# Binder substitutions against 3-keto-5-aminohexanoate cleavage protein

Bacterial target: MAKGRKVIITCAVTGSIHTPSMSPHLPLTPADIAQQSIDAAEAGAAIIHLHARDPADGRPTPDPEMFMQFLPTIRDGCDAVINITTGGGHGMTLDERLAAPLRASPEMCSLNMGSMNFGLFPMLQRYDEFRYEWERAHLENSRDFIFRNTFKDIEHVLQTLGEGCGTRFEFECYDIGHLYNLAHFLDRGLVKPPLFVQSIFGI

Starting binder: MLRVKKIEIDFNDEKDTVRVRADLPDGYFIEIIVTEDGVIVEMKVSNPEDVSATANGQPDSDDDRFISVTIYLNS

All structures and outcomes are computed, with no experimental confirmation.

## Round 1

Q: What is the predicted binding effect of I9->K with N56->E?

A: None, so the parent sequence stays. Binder K9 only grazes target I9, which isoleucine rested against, while E56 adds a hydrogen bond to target S199. These changes may offset each other.

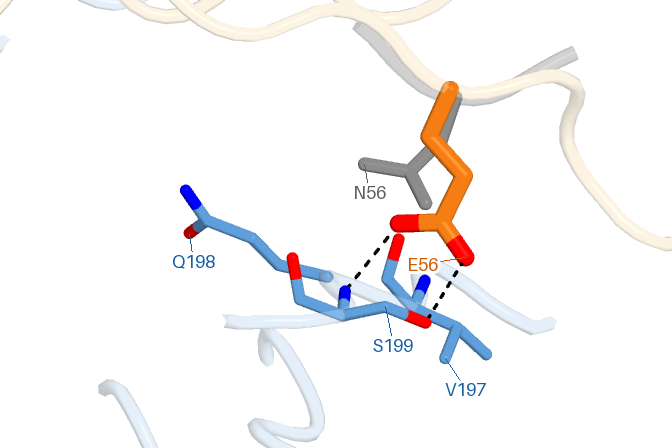
N56->E beside target V197, Q198 and S199, with old side chain gray, new orange and target residues blue. In every panel, a dashed line is a polar contact in that particular model; the text goes by what most predictions agree on, which may be fewer bonds.

## Round 2

Q: Does predicted binding drop with F11->D and S75->Q?

A: No, it climbs, and this becomes the parent sequence. Binder strand position 11 trades nonpolar contact with target V7 for a salt bridge to target R5. Terminal Q75 adds a hydrogen bond to target A12's backbone. Either could explain the gain.

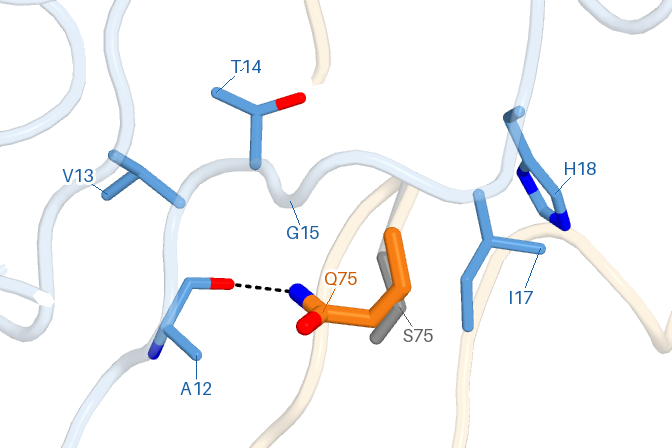
S75->Q beside target A12 to G15, I17 and H18.

## Round 3

Q: How do R3->N and L73->V alter the modelled interaction?

A: It is diminished, and both are discarded. Binder N3 replaces a salt bridge to target D39 with a hydrogen bond. V73 keeps its backbone pairing but loses leucine's contacts with target C11, V13 and Q36, probably because it is shorter.

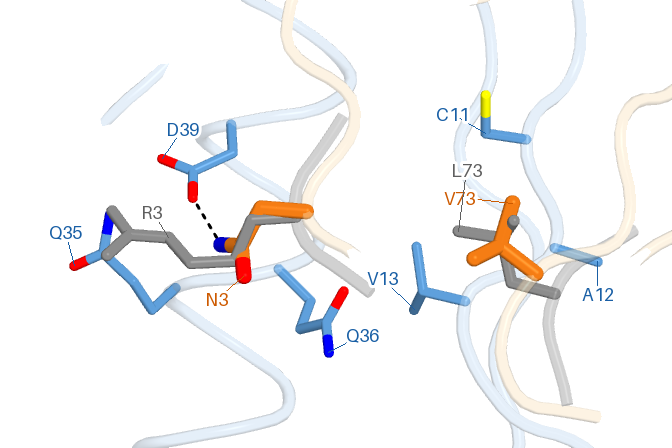
L73->V and R3->N beside target C11 to V13, Q35, Q36 and D39.

## Round 4

Q: Would L2->K with L73->T damage the interface?

A: Yes, predicted binding suffers greatly, so neither is kept. Binder K2 leaves target H25 and Q36 for D39, and the binder's M1 loses its helix contacts. Small, polar T73, like valine, gives up leucine's nonpolar contacts.

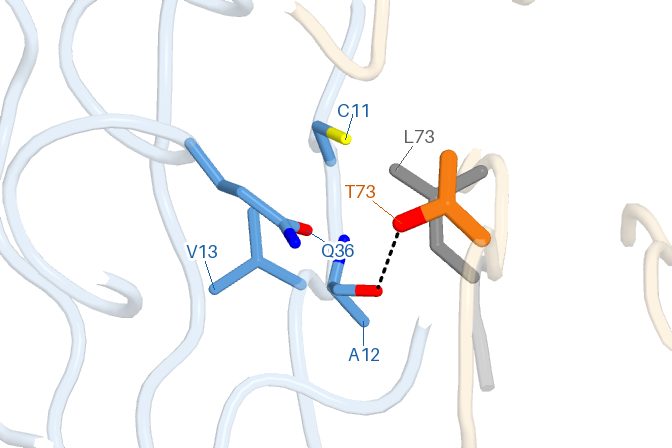
L73->T beside target C11 to V13 and Q36.

## Round 5

Q: What, briefly, is the predicted binding effect of E49->R with I71->R?

A: A steep decline, leaving the parent sequence in place. Binder E49 formed a salt bridge with target R126, which arginine might repel, and I71 paired its backbone with target T10 and A12. The variant has no reliable pose, so its contacts are unknown.

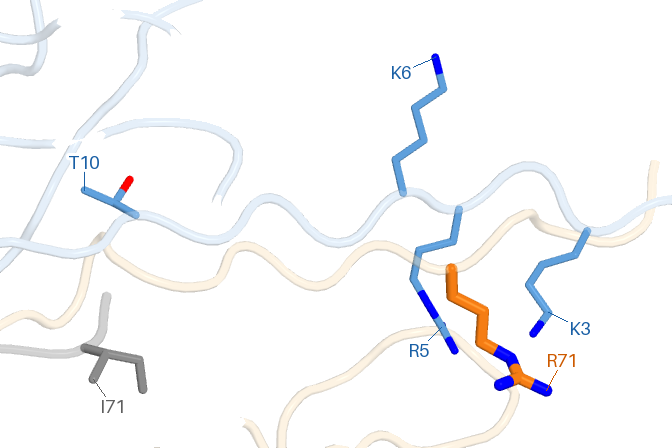
I71->R, overlaid on the parent's pose, with target K3, R5, K6 and T10.

## Round 6

Q: Does predicted binding fall with D11->T and D50->L?

A: No, it holds steady, and the parent sequence stays. Binder T11 loses the salt bridge to target R5. In a binder loop, L50 exchanges a hydrogen bond to target S23 for contact with H18, M22 and S23, perhaps compensating.

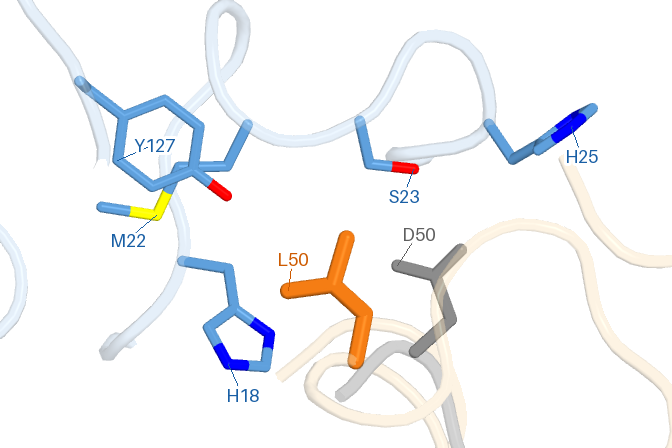
D50->L beside target H18, M22, S23, H25 and Y127.

## Round 7

Q: How do I7->F and I71->W change the modelled interaction?

A: It is greatly diminished, and both are dropped. Each keeps its earlier contacts and also reaches target I9, which binder V20 no longer touches. Two bulky rings may crowd the site, though the contacts do not establish this.

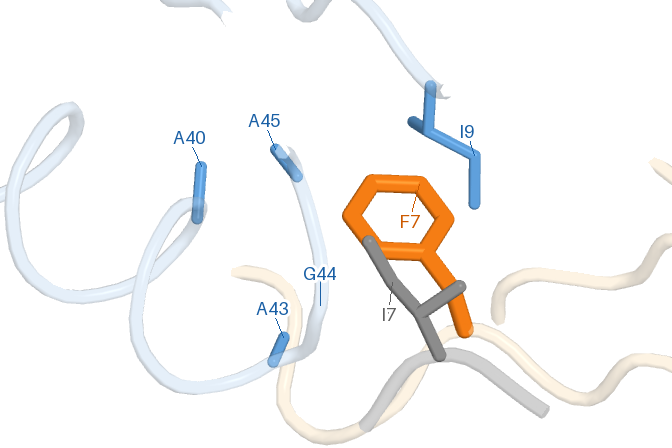
I7->F beside target I9, A40 and A43 to A45.

## Round 8

Q: Do K5->I and D13->E harm the interface?

A: No, predicted binding holds, and the parent sequence remains. Binder position 5 only brushes target A43 either way. E13 loses aspartate's salt bridge to target R5, suggesting that bridge is dispensable.

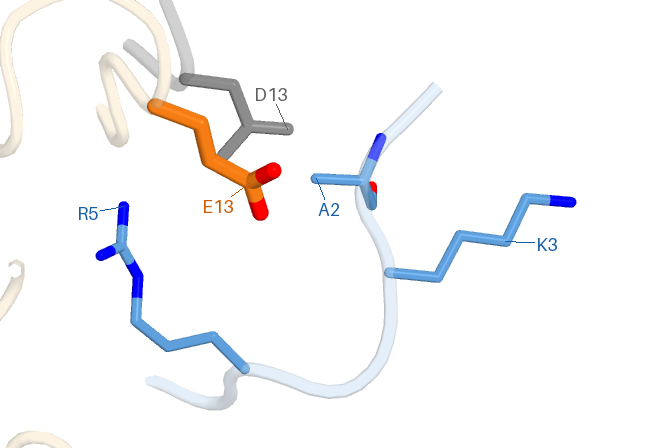
D13->E beside target A2, K3 and R5.

## Round 9

Q: In brief, what is the predicted binding effect of L2->K with I7->W?

A: A sharp decline, so neither is retained. Binder W7 reaches target I9 and C11 but loses its backbone bond to A43. K2 leaves target H25 and Q36 for a salt bridge with E42. As in round 4, binder M1 loses its helix contacts, suggesting lysine dislodges the N-terminus.

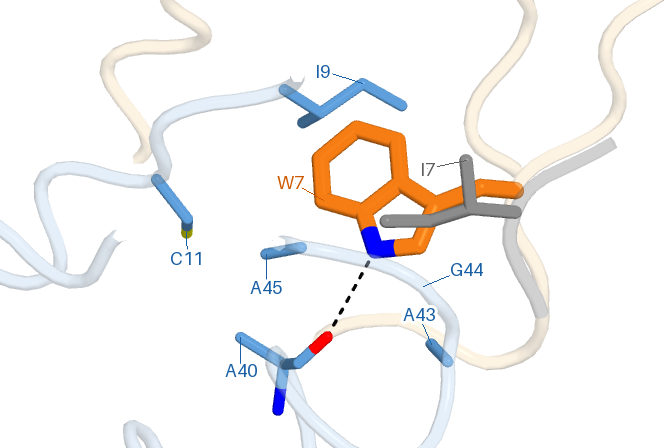
I7->W beside target I9, C11, A40 and A43 to A45.

## Round 10

Q: Does predicted binding drop with E49->A and I71->A?

A: Yes, steeply, and the parent sequence stands. No dependable pose emerges. Alanine cannot form binder E49's salt bridge to target R126. Binder I71 bonds to the target through its backbone, so its side chain may matter by supporting the fold.

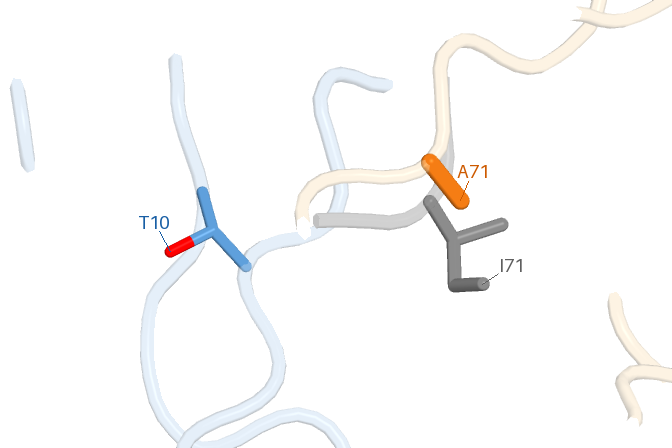
I71->A beside target T10.

## Round 11

Q: How do L24->F and Q75->S alter the modelled interaction?

A: It is diminished, so both are set aside. Binder position 24 has no lasting target contact either way. S75 still bonds to target A12 and H18 but loses backbone bonds to G15, S16 and I17. That loss could contribute, as could phenylalanine disturbing the binder's fold.

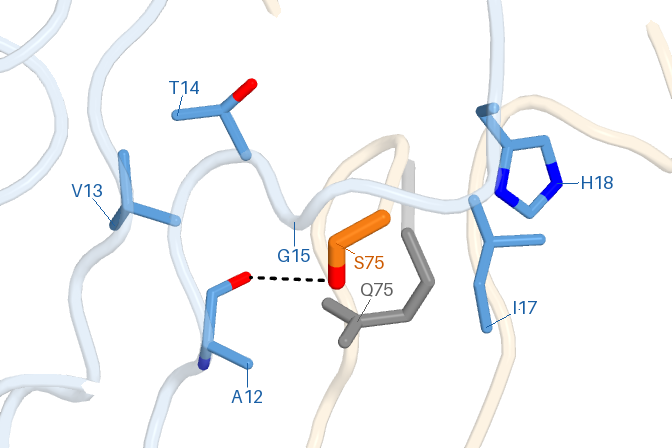
Q75->S beside target A12 to G15, I17 and H18.

## Round 12

Q: Would D13->F with Y72->I damage the interface?

A: No, predicted binding holds, and the parent sequence is unchanged. Binder F13 loses the salt bridge to target R5, while I72 loses tyrosine's hydrogen bond to target Q198 and scarcely reaches A12. Binder E36 gains a bridge to R5, possibly compensating.

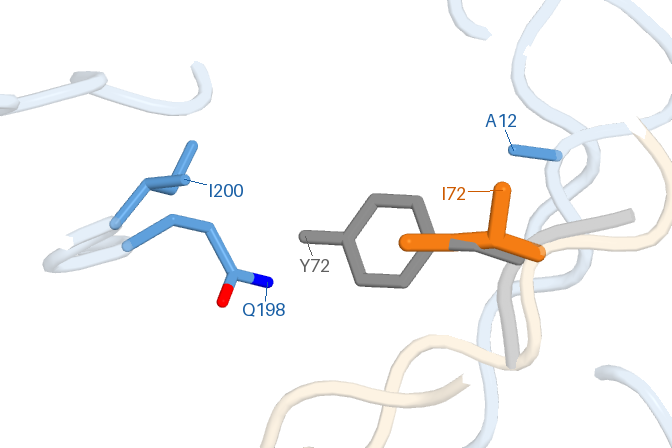
Y72->I beside target A12, Q198 and I200.

## Round 13

Q: What is the predicted binding effect of D11->F with R65->Y?

A: None, so neither carries forward. Binder F11 replaces the salt bridge with contact against target R5 and V7. Y65 trades a backbone bond to target K6 for contact with target M1. Nonpolar contacts apparently can replace polar ones here.

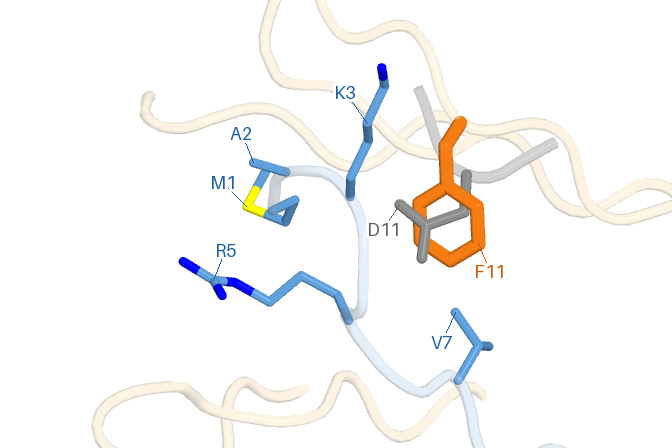
D11->F beside target M1 to K3, R5 and V7.

## Round 14

Q: Does predicted binding fall with D50->L and Q75->S?

A: No, it climbs, giving a new parent sequence. Binder L50 rests against target S23 instead of hydrogen bonding to it. S75 loses the bond to target A12 but holds the G15 to H18 loop and nestles against I17. Neither substitution brought a gain with its earlier partner, so context seems to matter.

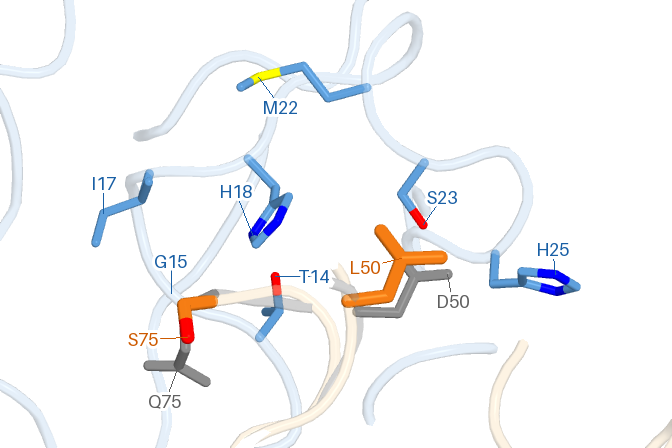
Q75->S and D50->L beside target T14, G15, I17, H18, M22, S23 and H25.

## Round 15

Q: How do D11->F and Q58->N change the modelled interaction?

A: It is diminished, and both are discarded. Binder D11 now only skims target K3 and R5, whereas F11 lies against R5 and V7. The shorter N58 loses glutamine's hold on target F196 and V197. That is the likelier cause, since F11 was tolerated in round 13.

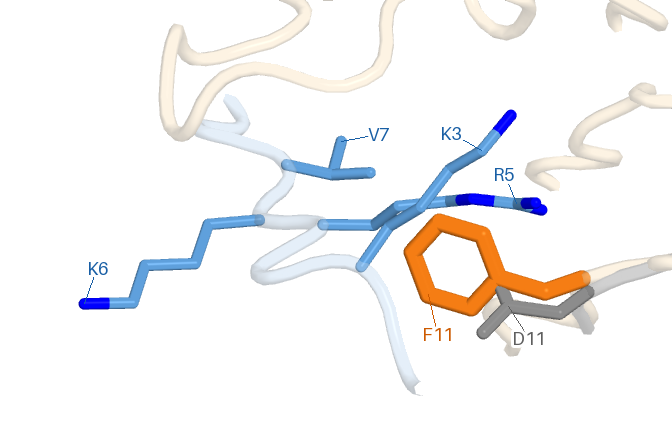
D11->F beside target K3 and R5 to V7.

## Round 16

Q: Do I7->V and D11->N harm the interface?

A: Yes, predicted binding suffers badly, so the parent sequence stays. Binder V7 keeps target I9 and A43, adding G44 and a backbone bond, while N11 remains marginal near target R5. These contacts hardly explain the decline, but binder M1 and V4 lose helix contacts, suggesting a shifted N-terminus.

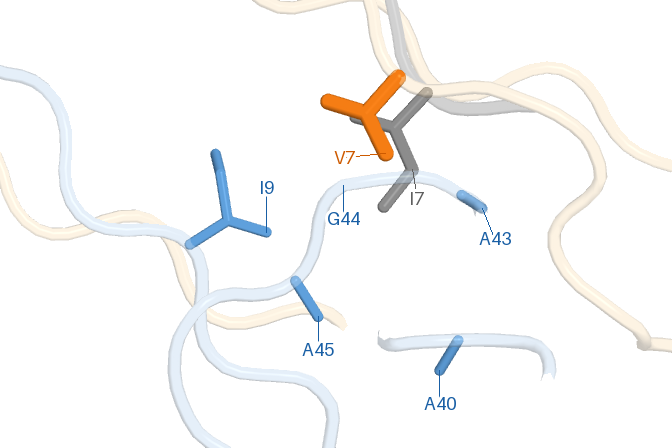
I7->V beside target I9, A40 and A43 to A45.

## What the target wants

The best predicted design comes from round 14 and differs from the start by F11->D and D50->L.

Final binder: MLRVKKIEIDDNDEKDTVRVRADLPDGYFIEIIVTEDGVIVEMKVSNPELVSATANGQPDSDDDRFISVTIYLNS

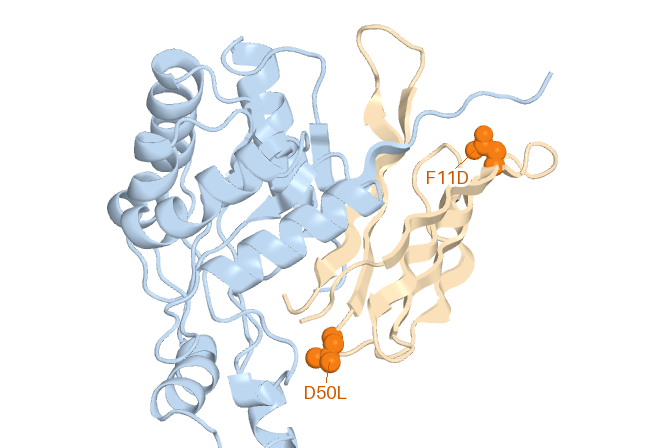
The final complex, target pale blue and binder pale orange, with changed side chains as orange spheres.

The predictions favor a binder strand, I67 to L73, pairing with the target backbone from K6 to A12, followed by N74 and S75 holding the target's T14 to H18 loop. They favor leucine at binder 73 against target C11 and V13, and isoleucine at 7 and 71. Smaller and larger replacements at 7 and 71 all accompanied steep predicted losses, though never tested alone.

Along the target's D32 to A43 helix, the favored binder has nonpolar M1 and V4, with positive R3 facing target D39 and L2 beside target H25. Elsewhere, the predictions favor acidic E49 opposite target R126, Q58 reaching target F196 and V197, and L50 by target S23 when paired with S75.

Binder positions 5 and 13 appear tolerant, as do 11, 65 and 72 in some combinations. The predictions argue against lysine at 2, shorter side chains at 58 or 73, and removing the negative charge at 49.